Researcher: The target is an asparagine synthetase domain-containing protein from Acanthopleuribacteraceae: MNPIFDRDEMNLVHAPRDWSVEKMLNHDGIFYLKDIVVPLDLDAAKLKRKVREMRAADRNPWIEMGVRKIWNHWVVRMTVFAPYYRKHLVSKVRRLEPEWDGNALLTQKGLFHLADVCKLIPFSAHQLRYQAKRRAHSRREIGVFKDAEVKGYLVDMEIFAKWILVVWRETEGMR

The starting design is a 63-residue minibinder: MKMTEAEADKSLSEALKRYSRLRRLLAEGDESVKAEIKKLEKIVFEKSDVYHAAAMRERNASS

Co-folded model of the target and the binder:
Amino acid sequence: MNPIFDRDEMNLVHAPRDWSVEKMLNHDGIFYLKDIVVPLDLDAAKLKRKVREMRAADRNPWIEMGVRKIWNHWVVRMTVFAPYYRKHLVSKVRRLEPEWDGNALLTQKGLFHLADVCKLIPFSAHQLRYQAKRRAHSRREIGVFKDAEVKGYLVDMEIFAKWILVVWRETEGMR
Amino acid sequence: MKMTEAEADKSLSEALKRYSRLRRLLAEGDESVKAEIKKLEKIVFEKSDVYHAAAMRERNASS
């Protein structure tokens, strides 16, 4: 006789849209990779490549990282994947707090997504990427850079804040 | 007596295929499949553990 499970006890989790990251990571079940990519800030293409490389090296990615393709679906065994994620993949990139304005953001430390930063300051991501591309050492010079492991451009806020506050004053001071 | 990794893989894949088919029927309005979907969720989970055990046995035997 098979027990009846409610939604919070699902063994094969489908579309967990209202789950927090910690609820996902602590749930003993199988997830579809497509359903956890956004909440866990994963690069699906890089992850799938690592799985394929591991298989080519005669290693088993299900045992080592809890990720594999079954039929035509990419799936994740969370009890294996969560420790791997926390050790190797956890995002070093901070999220915006809902109460922040641009000045509050510019006092922070750490790394942020450029797209998120541009929600709170009056500069476009396109302009800032252009400025980063023109520099040989853009992280050290203006704090805007492309990371090898994280999607998109990042902002090192301590460096960026020093640079952008000068630029911002110059822009506004023209009138 | 014990399933090989390949046999467990095939059994797991077939269970997931069936689950996916029933999820499509449910999305199309067939509510009669809900109970079987719940059973298949558990079956897929259990077969993933059988696969893991078989893979571990074959990894250890080849070391």

How does it sit?

Modeller: Its two helices find no reliable placement on the target. All structures and effects on binding here are computed estimates, untested by experiment.

Researcher: Does Y19W, in the binder's first helix, disrupt association with the target?

Modeller: No, association is predicted to improve, and Y19W is kept. The binder now adopts a defined pose, with W19 against target strand residues I30, F31 and Y32. The larger ring probably covers this hydrophobic patch better.

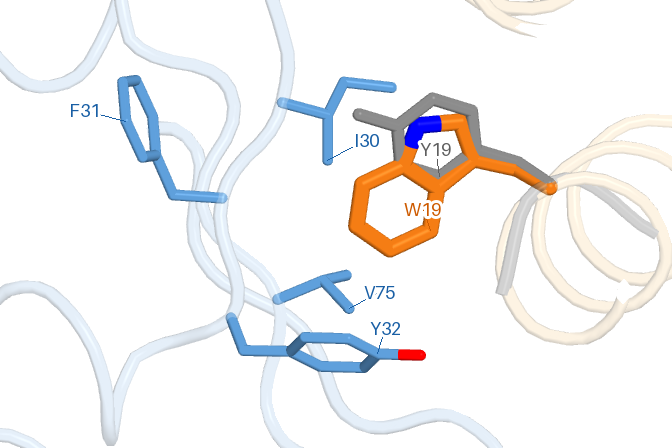
Y19W beside target I30, F31 and Y32, with the old binder laid onto the new pose: old side chain grey, new orange, target blue. These views use one predicted model apiece and draw its polar contacts as dashes; the text counts only contacts that most of the models share.

Researcher: Binder L12 touches target W62 and R68, binder K17 touches target W71, and binder Y51, in the second helix, hydrogen-bonds to target N60. Are L12Y, K17Y and Y51N together expected to enhance or reduce affinity?

Modeller: They are expected to reduce it greatly. No dependable pose remains. Added bulk or lost aromatic packing could be responsible, but the substitutions cannot be judged separately.

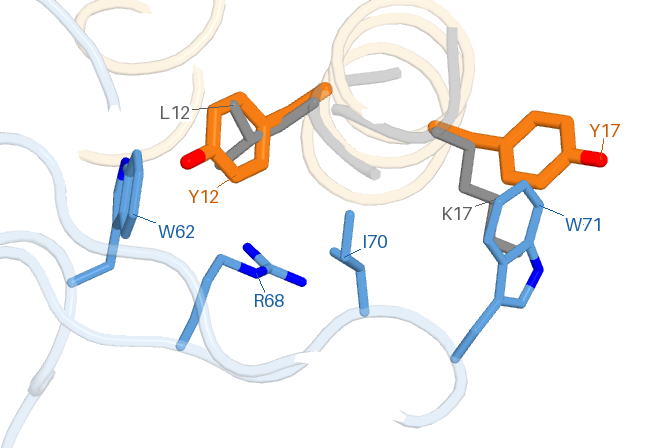
L12Y and K17Y laid onto the earlier pose, near target W62, R68 and W71.

Researcher: Binder S20 hydrogen-bonds to target Y32, while binder E46 has no steady partner. Is combining S20A, E46V and Y51F a gain or a loss for binding?

Modeller: A large predicted loss, leaving the placement uncertain. Removing two hydrogen-bonding hydroxyls may matter, though valine's poor fit in helices could also contribute.

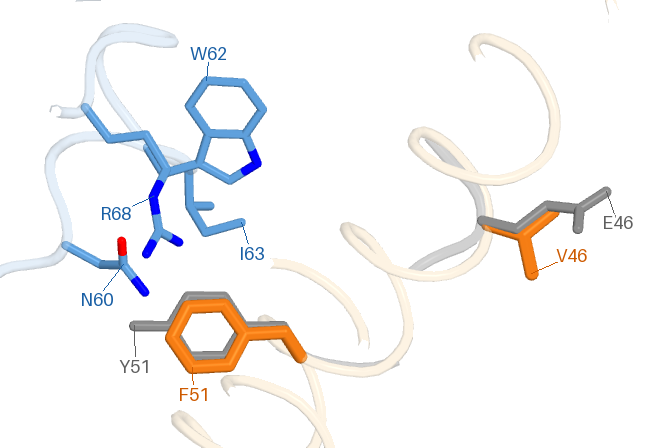
Y51F and E46V laid onto the earlier pose, with target N60, W62 and I63.

Researcher: Binder L16 nestles among target W62, R68, I70 and V75. Is L16Y favourable or unfavourable for binding?

Modeller: Strongly unfavourable in the prediction, with no convincing pose. Tyrosine is probably too long or too polar for this site.

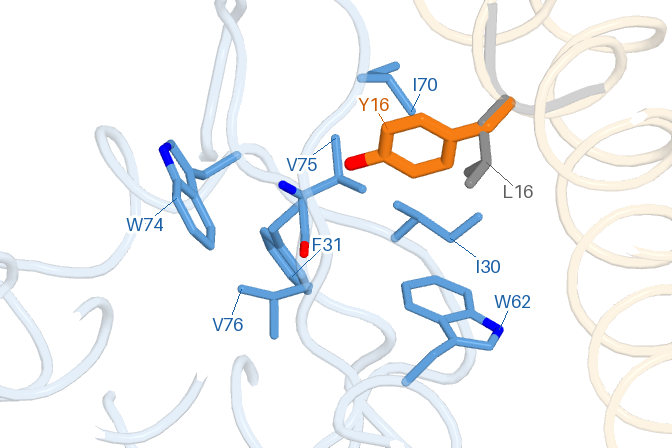
L16Y laid onto the earlier pose, among target W62, I70 and V75.

Researcher: Binder H52 rests on target helix residue I63. Would you expect H52W to destabilise the complex?

Modeller: Yes, severe destabilisation is expected. The binder no longer settles into position, perhaps because the bulky indole cannot fit beside target I63.

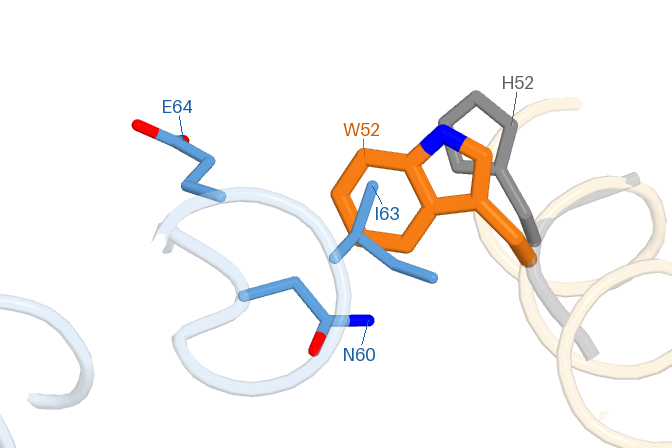
H52W laid onto the earlier pose, near target N60, I63 and E64.

Researcher: Binder D9, in the first helix, forms a salt bridge with target R68. Would the D9E variant bind differently from the best design so far?

Modeller: Yes, much more weakly by prediction, without a clear pose. The charge is unchanged, so the extra methylene may spoil the bridge's geometry.

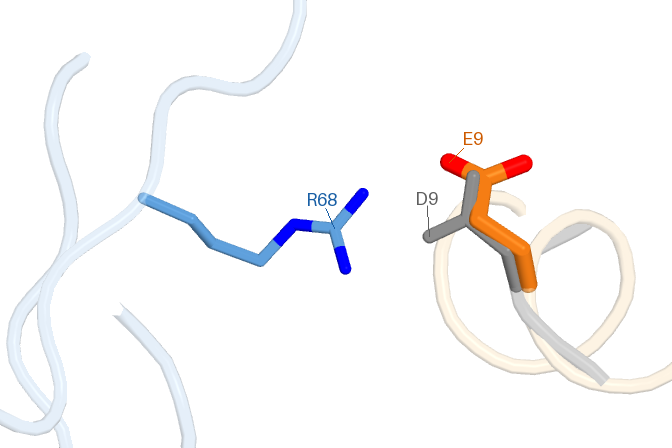
D9E laid onto the earlier pose, beside target R68.

Researcher: Back at binder L16, amid target W62, R68, I70 and V75, does L16I disrupt association?

Modeller: Yes, modelled association is badly disrupted, and the pose becomes unreliable. Isoleucine matches leucine in size but branches nearer the backbone. Together with the tyrosine result, this suggests the site needs leucine's shape.

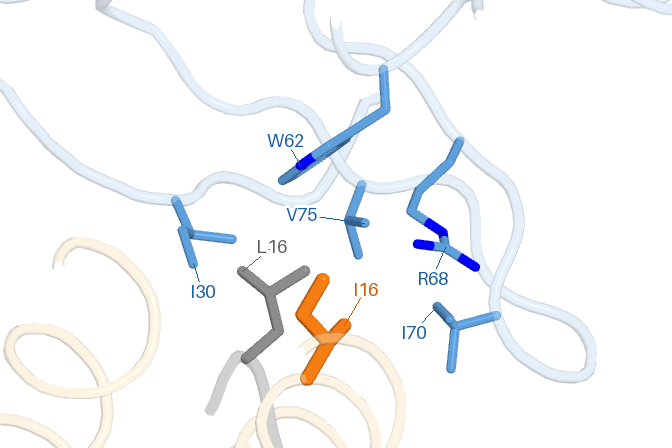
L16I among target W62, R68, I70 and V75.

Researcher: Binder R23, in the first helix, leans on target V13. Is R23K expected to enhance or reduce affinity?

Modeller: Neither is expected, so arginine stays. Lysine lies against target Y32 instead; either long, positive side chain seems to serve.

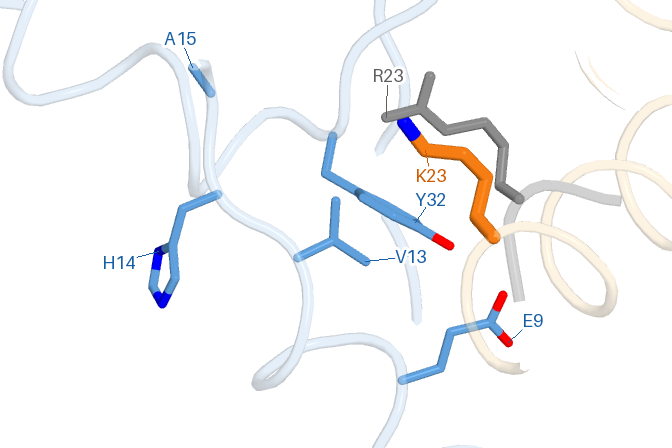
R23K near target V13, H14 and Y32.

Researcher: Binder F45, in the second helix, covers target D28, G29, I30 and R77. Is F45L a gain or a loss?

Modeller: A predicted gain, carried forward with Y19W. Leucine still touches target D28, I30 and R77. Binder S48 gains packing against target W62 and a hydrogen bond to target R77, and binder W19 reaches target V75, although binder E41 stops packing against target I30. The smaller side chain may let the helix seat better.

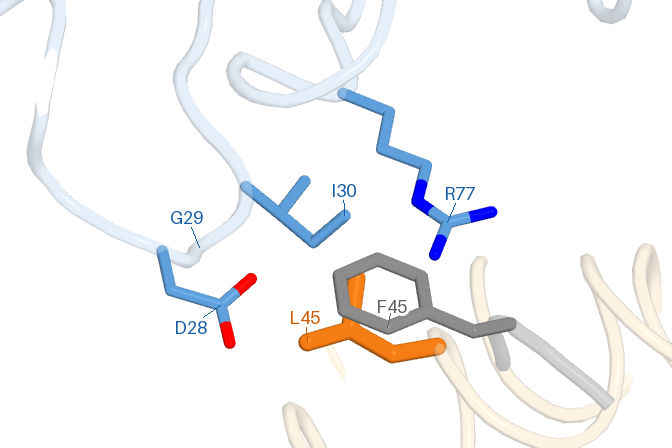
F45L beside target D28, G29, I30 and R77.

Researcher: Binder S11, in the first helix, makes no lasting target contact. Is S11E favourable or unfavourable?

Modeller: It looks neutral in the prediction and is not kept. Glutamate finds no partner either, and binder W19 loses target V75 at no apparent cost.

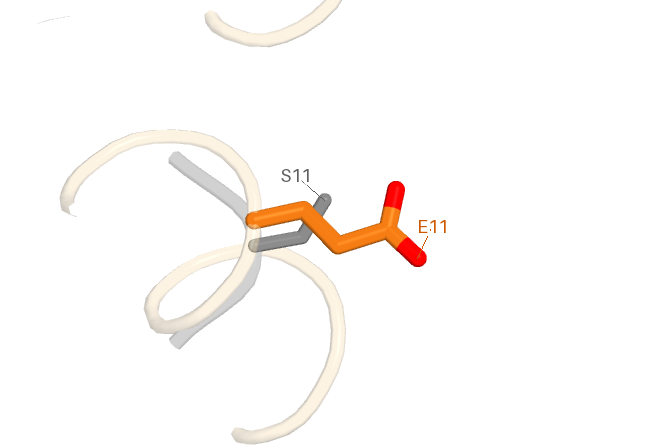
S11E, with no target residue close enough to draw.

Researcher: Binder M3, in a loop, also lacks a steady partner. Would M3L destabilise the complex?

Modeller: No, computed stability stays about the same, so methionine remains. Leucine likewise makes no consistent contact. Elsewhere, binder A27 meets target L12, while binder W19 leaves target V75.

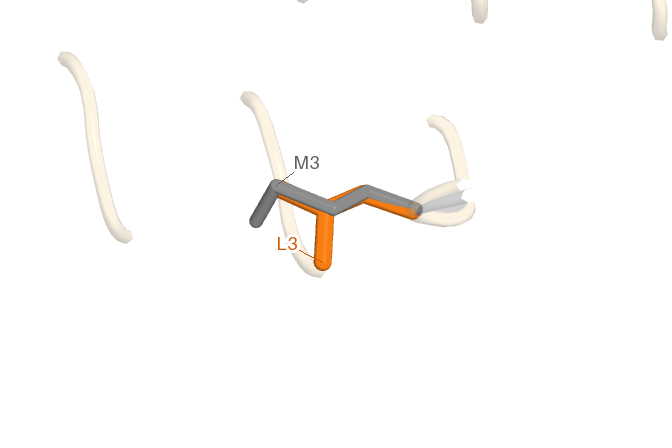
M3L, with the old binder laid onto the new pose and no target residue nearby.

Researcher: Binder S20, in the first helix, has that hydrogen bond to target Y32. Would S20I change binding relative to the best design so far?

Modeller: Yes, predicted binding is far stronger, and S20I joins Y19W and F45L. Isoleucine presses against target I70, W71 and H73. Binder K17 gains target I70 and binder K34 gains target M10, while binder W19 loses target V75. Burying nonpolar surface probably outweighs the lost hydrogen bond. The earlier alanine offers much less surface, though it comes with other substitutions.

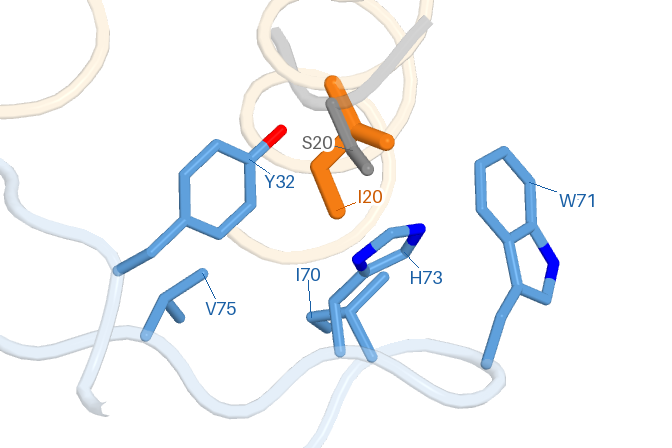
S20I among target Y32, I70, W71 and H73.

Researcher: One helical turn along, binder R24 only grazes target H73. Does R24K disrupt association?

Modeller: No, modelled association is essentially unaffected, and arginine stays. Lysine has no steady contact, while binder R23 picks up target V13. The glancing contact probably contributes little.

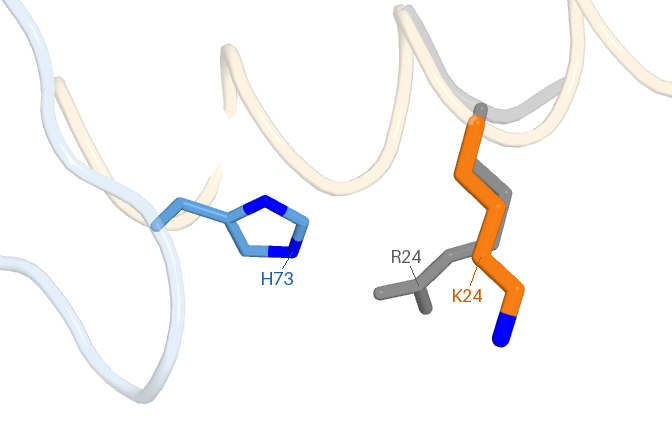
R24K near target H73.

Researcher: Binder L45 sits against target D28, I30 and R77. Is the reversal, L45F, expected to enhance or reduce affinity?

Modeller: It is expected to reduce it, so leucine stays. Phenylalanine adds target G29, but packing is lost between binder K34 and target M10, and between binder S48 and target R77. Again, the ring seems to hinder contacts elsewhere.

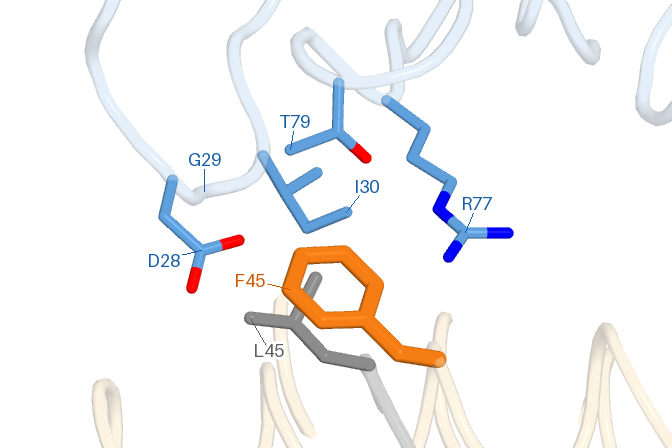
L45F beside target D28, G29, I30 and R77.

Researcher: Binder E5 brushes target N60, binder K38 has no regular partner, and binder H52 touches target I63. Are E5K, K38A and H52V together a gain or a loss?

Modeller: A predicted gain, and all three are kept. Their contacts resemble the old ones, with V52 on target I63. Binder M56 now also meets that residue, and binder I20 reaches target Y32, while binder Y51 stops packing against target N60. Compact, nonpolar valine may suit position 52 better than histidine or tryptophan, but no single substitution can be credited.

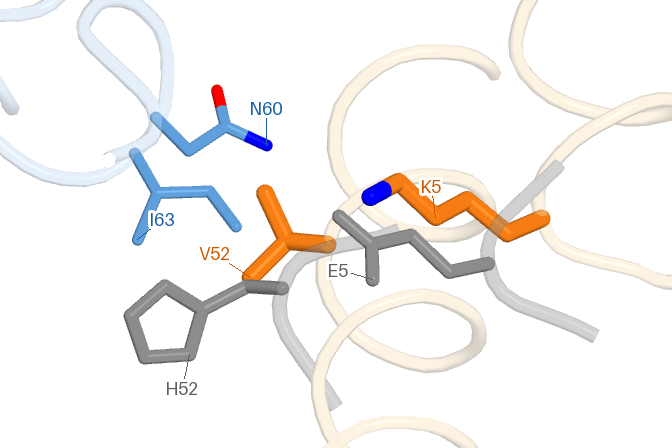
H52V and E5K with target N60 and I63.

Researcher: In the second helix, binder A38 has no steady contact. Binder E41 touches target G29 and I30, hydrogen-bonding to the latter's backbone, and binder D49 forms a salt bridge with target R77. Are A38R, E41L and D49S together favourable or unfavourable?

Modeller: Very unfavourable, by prediction. The pose shifts, R38 and S49 lack partners, and L41 retains only target G29. Binder W19, K34 and L45 lose target F31, M10 and I30, respectively. The two carboxylates may help align the helix, though neither is changed alone.

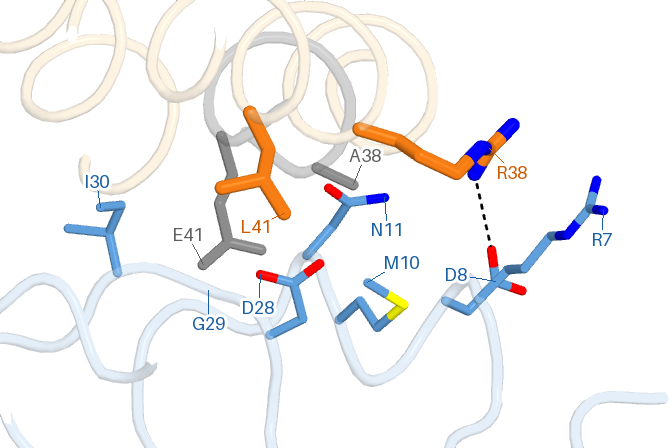
E41L and A38R with target M10, G29 and I30.

Researcher: Which design is best overall?

Modeller: The one carrying E5K, Y19W, S20I, K38A, F45L and H52V, which has a confidently modelled interface and far better predicted binding than the start: MKMTKAEADKSLSEALKRWIRLRRLLAEGDESVKAEIAKLEKIVLEKSDVYVAAAMRERNASS

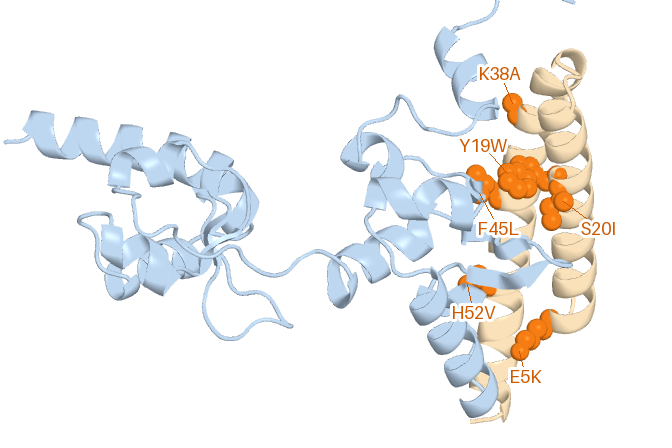
The final complex, target pale blue and binder pale orange, with side chains that differ from the start as orange spheres.

Researcher: What does this target want from a binder?

Modeller: The predictions favour closely fitted hydrophobic side chains across its strands. On the binder, that means tryptophan at 19 against target I30, F31 and Y32; isoleucine at 20 against target Y32, I70, W71 and H73; leucine at 16 against target R68, I70 and V75; and leucine at 45 against target I30 and R77.

Polar contacts surround this core. Binder D9, R23 and D49 form salt bridges with target R68, D35 and R77, respectively. Binder E41 hydrogen-bonds to the target's I30 backbone, binder S48 to target W62 and R77, and binder Y51 to target N60. Valine at binder position 52 looks suitable, on evidence from a combined variant.

The predictions argue against tyrosine or isoleucine at binder position 16, phenylalanine at 45, tryptophan at 52 and a longer acid at 9, and less certainly against removing the acids at 41 and 49. The substitutions at 3, 11, 23 and 24 make little difference.